A tryptophan lay among the helices of the binding site on this target, a VapC family toxin from a type II toxin-antitoxin system of Thermoprotei. The site mixed aromatic and aliphatic side chains with charged ones, and the binder was a nanobody (VHH).

Target sequence: MKVIDASVLAAFIRKEPGWERLVVFVKLCTTIDLAVKEVLNTIWRDYSVRKTISIDQAVRLREILLSMIGINVLIEPEGKYISKGFEIALKTGTTVYDALYIALAAEKNLPLITLDEKQAKASEDVGVKAIIPSV

Starting nanobody: DVQLVESGGGLVQPGGSLRLSCAASESIFISDIMAWYRQGPGEQRELVAVIFTGGIALYADSVKGRFTISRDNAKNMVYLLMSNLRPEDTAVYYCNRNGEGPWGQGTQVTVSS

The predicted pose of the binder on its target:
Amino acid sequence: MKVIDASVLAAFIRKEPGWERLVVFVKLCTTIDLAVKEVLNTIWRDYSVRKTISIDQAVRLREILLSMIGINVLIEPEGKYISKGFEIALKTGTTVYDALYIALAAEKNLPLITLDEKQAKASEDVGVKAIIPSV
Amino acid sequence: DVQLVESGGGLVQPGGSLRLSCAASESIFISDIMAWYRQGPGEQRELVAVIFTGGIALYADSVKGRFTISRDNAKNMVYLLMSNLRPEDTAVYYCNRNGEGPWGQGTQVTVSS
Repeated sequence: MKVIDASVLAAFIRKEPGWERLVVFVKLCTTIDLAVKEVLNTIWRDYSVRKTISIDQAVRLREILLSMIGINVLIEPEGKYISKGFEIALKTGTTVYDALYIALAAEKNLPLITLDEKQAKASEDVGVKAIIPSV
Repeated sequence: DVQLVESGGGLVQPGGSLRLSCAASESIFISDIMAWYRQGPGEQRELVAVIFTGGIALYADSVKGRFTISRDNAKNMVYLLMSNLRPEDTAVYYCNRNGEGPWGQGTQVTVSS
């Protein structure tokens, strides 16, 4: 069991470069419900702003994401981690949004998996092991 | 450990079709992400397709529209139907569970005129 942030889940679902190596991390993981919103917004931007995918493709990516929820990806309510996340954000200089993933990992005593080097550093600065998958 | 045995590879002309099979030694669980990977000569192993619990699949861009992954959990089988094959599809193809080892021997697919 490990914590993932939205960067990992988005990269896998959207087939960003190196997505092939992420299967081992998304097969059984936990995250906060914010991650689902972040991934869906990224898919929406791919369709609405970047225009790199069709509406049918965007709907299919949503279906893949939702099919993983409750099976591969176990969702924790972000509200449980608000106070700790705020403290972590103040200590590390990250956003509250990013710090929520670190707060979950700290509370569960689990490593945080992220593709973001700044996120990984912030995690380590508060004693939460971080892993950046090789992509 | 689940043992995965790949079969169905062979030599085929460009534009041809093959159906790969993967037999699992143990039951495939609903939560298992089943996949096909391939490795060309001197290349790193790359993911070709994954299939999730609901039968929804995700494909590498290089094979989308040409390959179809499917799973039959009752028979402990995973399949890869390959059509409109191209020389760049030449590789050893590996079935996989959850992106983890151990890896089987694979099945060789060669696309050549």

All structures and binding effects described here were computed rather than measured, however believable they may look. Residues were numbered sequentially along each chain, not by an antibody scheme. Each design was made from and compared with the best one so far, called the parent.

## Design 1: Glu100→Tyr

The nanobody's Glu100, in CDR3, lay against target Val24 and formed a salt bridge with Lys27. With tyrosine there, the design ranked worse than the parent. No reliable pose emerged, but losing the negative charge opposite the lysine was a likely cost.

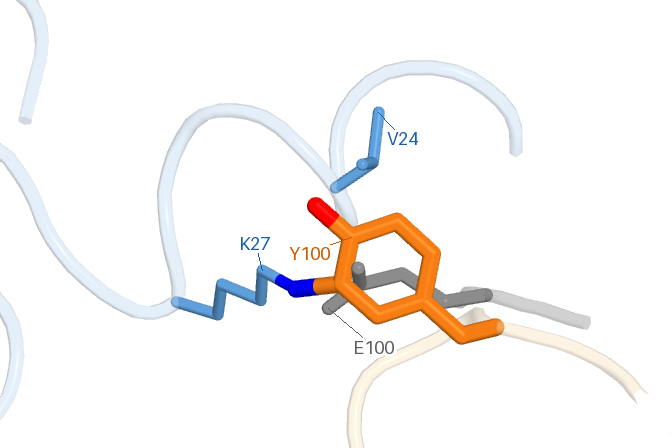
Glu100→Tyr, with the old side chain in gray, the new one in orange and target Val24 and Lys27 in blue. Throughout, dashed lines are the polar contacts of just the one model drawn; a bond that most other predictions lack is treated as absent in the text.

## Design 2: Phe52→Tyr

This mutation added a hydroxyl to binder Phe52, a CDR2 ring nestled against target Phe12, Ile64 and Met68. Predicted affinity fell, and the geometry of the complex became uncertain. Those nonpolar neighbors probably offered the hydroxyl nothing to replace its hydrogen bonds to water.

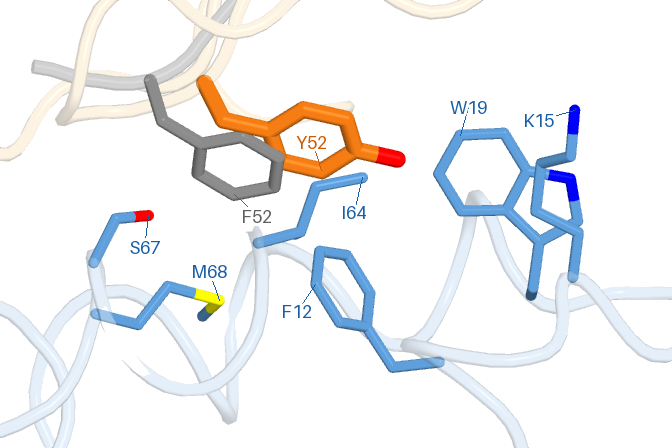
Phe52→Tyr among target Phe12, Trp19, Ile64 and Met68.

## Design 3: Asn98→His

In the binder's CDR3, Asn98 rested against target Lys27. Replacing it with histidine was predicted to be damaging. The variant could not be placed with confidence, though a bulkier ring may have been hard to fit beside the lysine.

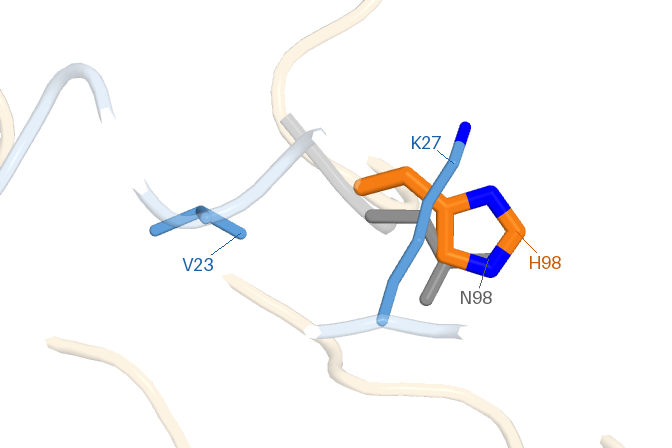
Asn98→His beside target Val23 and Lys27.

## Design 4: Ala57→Asp

Binder Ala57, in CDR2, made a backbone hydrogen bond to target Arg60. Computed binding went down when it became aspartate. An acid near an arginine might seem attractive, but there was no dependable pose to support a salt bridge. Aspartate may instead have disturbed the backbone shape that the hydrogen bond required.

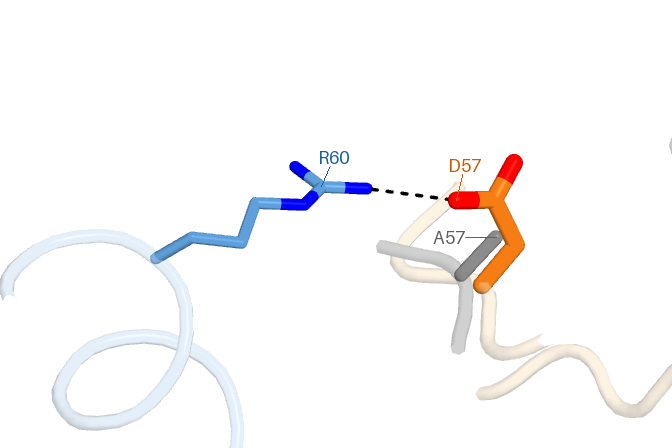
Ala57→Asp with target Arg60.

## Design 5: Ile33→Gln

Glutamine replaced binder Ile33, a CDR1 residue in contact with target Val23, Val26, Lys27 and Asn72. Predicted affinity decreased, and the new contacts could not be assigned. A polar amide was presumably a poor match for the valines and the hydrocarbon stem of the lysine.

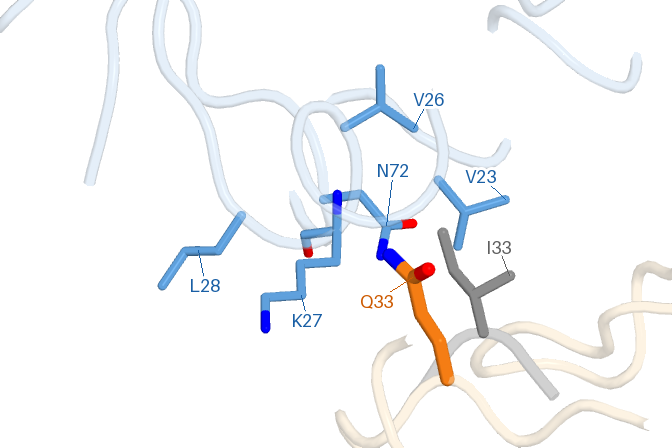
Ile33→Gln facing target Val23, Val26, Lys27 and Asn72.

## Design 6: Phe52→Gly

Glycine at binder position 52 removed the whole side chain that had met target Phe12, Ile64 and Met68. The design ranked worse and had no trustworthy pose. Together with the tyrosine result, this suggested that the patch needed a side chain both large and nonpolar.

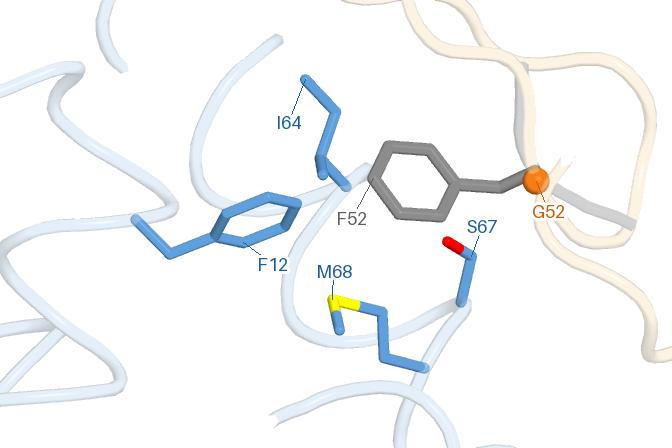
Phe52→Gly laid onto the parent's pose, with target Phe12, Ile64, Ser67 and Met68.

## Design 7: Ser31→Gln

Ser31 of the binder's CDR1, whose backbone hydrogen-bonded to target Asn72, was lengthened to glutamine. The mutation was predicted to be tolerated, without a gain, and was not kept. The hydrogen bond survived, probably because it did not involve the side chain, while binder Thr53 lost contact with target Ile71.

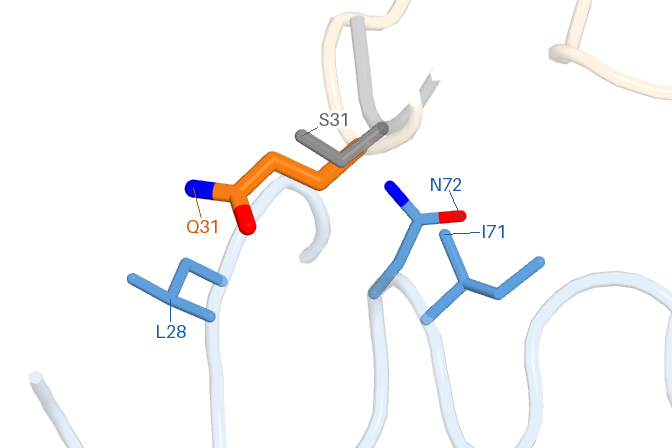
Ser31→Gln near target Leu28, Ile71 and Asn72.

## Design 8: Leu58→Lys

The binder's Leu58, in CDR2, sat against the site's tryptophan, Trp19, along with target Phe12 and Ile64. With lysine in its place, predicted affinity fell. The modelled arrangement was unreliable, but burying a charge among those hydrophobic residues would be expected to carry a penalty, perhaps worsened by nearby target Lys15.

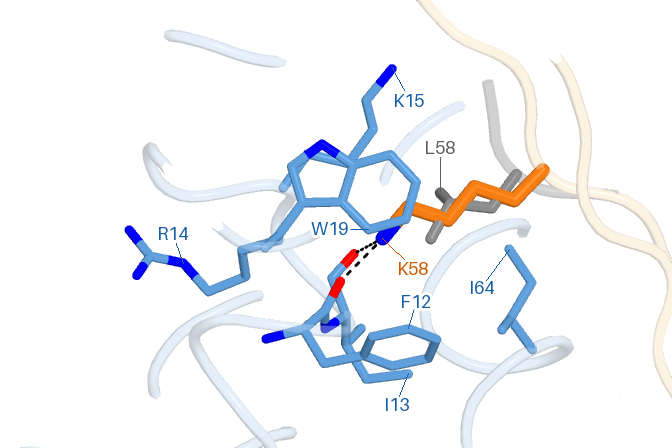
Leu58→Lys amid target Phe12, Lys15, Trp19 and Ile64.

## Design 9: Glu100→Trp

Tryptophan took the place of binder Glu100, which touched target Val24 and paired with the charge of Lys27. Computed binding went down, leaving no convincing pose. As with tyrosine, a larger aromatic surface apparently could not make up for the salt bridge, although bulk itself may also have hurt.

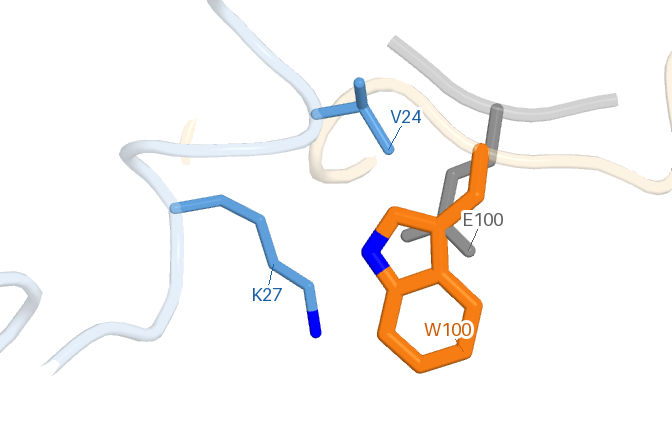
Glu100→Trp next to target Val24 and Lys27.

## Design 10: Thr53→Leu

Binder Thr53, in CDR2, leaned on target Ile71 and was changed to leucine. This design ranked worse than the parent, and its contacts remained unresolved. Leucine would suit an isoleucine chemically, so the difficulty may have been its size or its effect on the loop's shape.

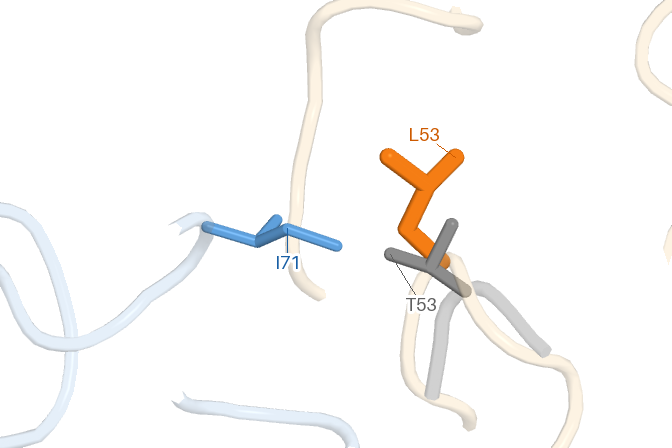
Thr53→Leu with target Ile71.

## Design 11: Ser31→Asn

Asparagine was substituted for binder Ser31, the backbone partner of target Asn72. Predicted affinity stayed about level, and the parent was retained. Asn31 preserved the hydrogen bond and reached target Ile71, while binder Thr53 let go of that same residue. One contact may simply have offset the other.

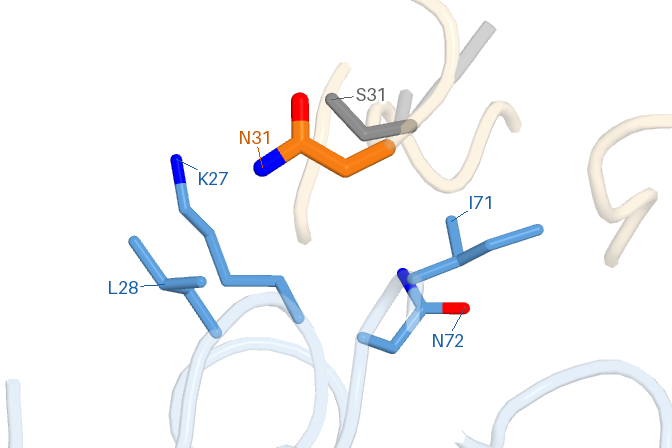
Ser31→Asn alongside target Lys27, Leu28, Ile71 and Asn72.

## Design 12: Ile33→Gly

This mutation stripped binder Ile33 of the side chain that met target Val23, Val26, Lys27 and Asn72. It was predicted to be damaging, and no clear binding mode was found. Since glutamine had also fared worse, the likeliest common cause was the loss of isoleucine's hydrophobic packing.

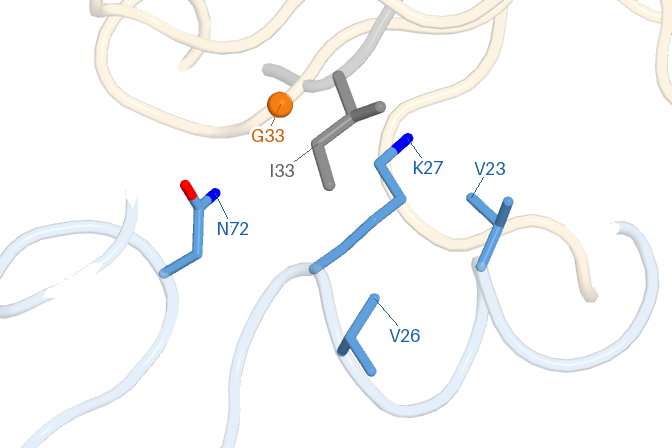
Ile33→Gly opposite target Val23, Val26, Lys27 and Asn72.

## Design 13: Tyr59→Trp

Tyr59, in the binder's CDR2, hydrogen-bonded through its backbone to target Lys15. The tryptophan variant ranked about the same and was not carried forward. It kept that bond, consistent with the ring's identity mattering little, although binder Thr53 no longer touched target Ile71.

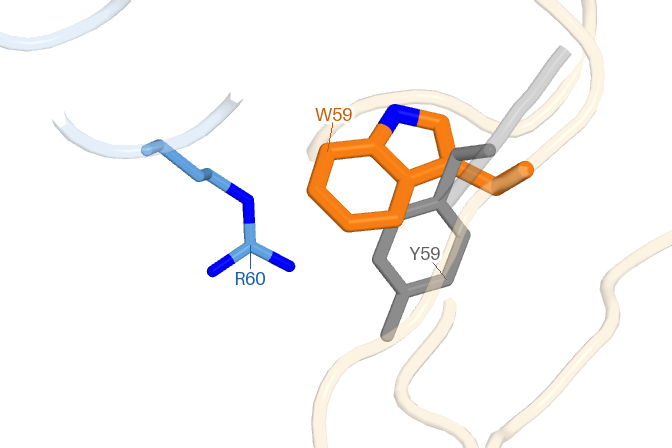
Tyr59→Trp shown with target Arg60.

## Design 14: Ile56→Leu

Binder Ile56, in CDR2, lay against Glu63 and Ile64 on a target helix and was exchanged for its isomer, leucine. Predicted affinity rose sharply, and this design became the parent. Leu56 touched the same residues, while Tyr37 in the binder's framework gained a hydrogen bond to the backbone of target Glu20. Moving the side chain's branch one carbon outward may have improved the fit and let the nanobody settle differently. The contacts at position 56 alone did not explain so large a gain.

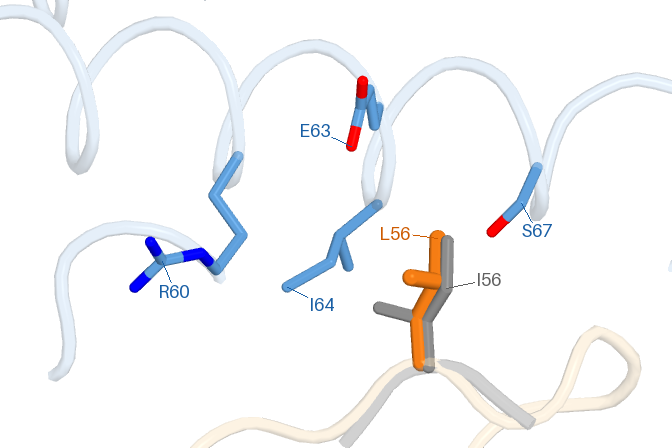
Ile56→Leu beside target Arg60, Glu63, Ile64 and Ser67.

## Design 15: Thr53→Gly

In the parent carrying Leu56, glycine replaced binder Thr53, which contacted target Ile71. Computed binding went up, and the mutation was carried forward together with Leu56. Gly53 made no persistent contact with the target, so the benefit was probably indirect. Glycine may have relieved crowding or eased a turn in CDR2, either of which would fit the earlier decline with leucine here.

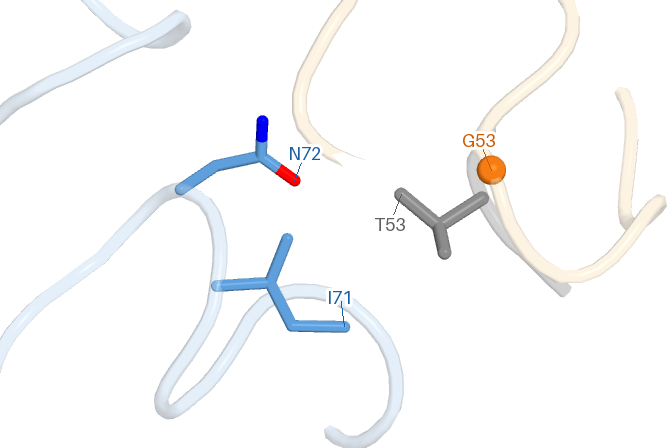
Thr53→Gly near target Ile71 and Asn72.

## Design 16: Ser31→Ala

Alanine removed the hydroxyl of binder Ser31, whose backbone still bonded to target Asn72. Predicted affinity was essentially unchanged, so serine stayed. The backbone bond held, as it had with glutamine and asparagine, suggesting that the hydroxyl was dispensable. Elsewhere, binder Glu100 lost its packing contact with target Lys27.

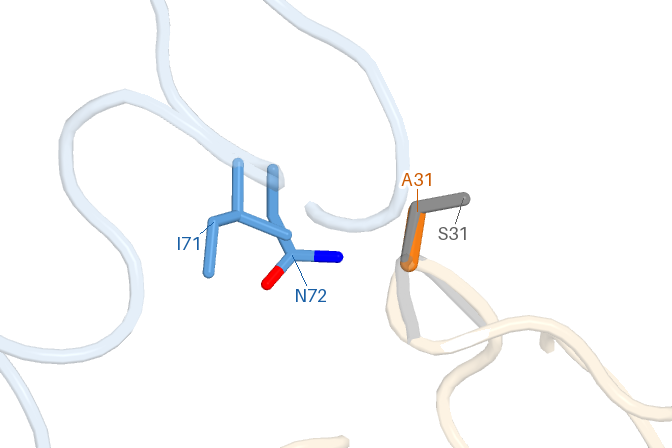
Ser31→Ala with target Ile71 and Asn72.

## Design 17: Leu56→Ile

Binder Leu56, resting on target Glu63 and Ile64, was returned to isoleucine, now with Gly53 present. The design ranked worse, and leucine was retained. Yet Ile56 kept those contacts and added target Arg60, binder Leu58 reached target Lys15, and binder Lys64 no longer sat near the like charge of Lys15. These seemingly helpful changes did not explain the result, which pointed instead to a preference for leucine's shape.

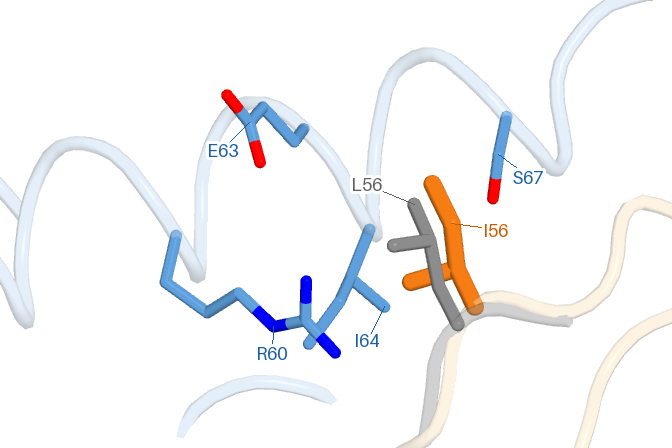
Leu56→Ile facing target Arg60, Glu63, Ile64 and Ser67.

## Design 18: Leu56→Ala

Alanine cut binder Leu56, the neighbor of target Glu63 and Ile64, down to a methyl group. Predicted affinity decreased, and the parent stood. Ala56 only grazed target Ile64 and Ser67, and was probably too short to cover that face of the helix.

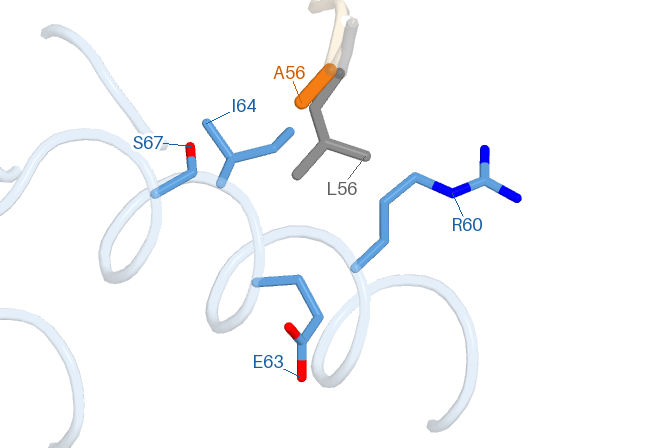
Leu56→Ala with target Arg60, Glu63, Ile64 and Ser67.

## The final design and the target's preferences

Design 15 was the best overall. It combined Ile56→Leu with Thr53→Gly, ranked far better than the starting nanobody and had a confidently predicted interface.

Final nanobody: DVQLVESGGGLVQPGGSLRLSCAASESIFISDIMAWYRQGPGEQRELVAVIFGGGLALYADSVKGRFTISRDNAKNMVYLLMSNLRPEDTAVYYCNRNGEGPWGQGTQVTVSS

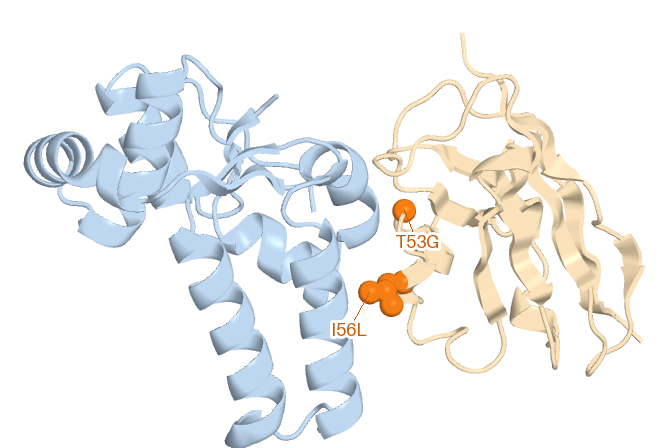
The whole final complex, with the target in pale blue, the binder in pale orange and the Thr53→Gly and Ile56→Leu positions as orange spheres.

The predictions favored a hydrophobic center on the binder: Phe52 against target Phe12, Ile64 and Met68, Leu58 against target Phe12, Trp19 and Ile64, and Ile33 against target Val23 and Val26. At binder position 56, facing target Glu63 and Ile64, they preferred leucine to both isoleucine and alanine. At position 53 they preferred glycine, even at the price of a contact.

Around that center, they favored keeping binder Glu100 and Asn98 beside target Lys27, and alanine at position 57. Binder positions 31 and 59, which bonded through the backbone, accepted the substitutions tried without benefit. The framework also took part, with Leu47 on target Trp19 and Glu20, Tyr37 bonded to target Glu20 and Asp61 paired with target Lys15, though these positions were never varied.

The changes to avoid, as predicted, were polar or charged groups at binder positions 33, 52 and 58, glycine at 33 or 52, leucine at 53, aspartate at 57, and aromatic rings in place of Asn98 or Glu100.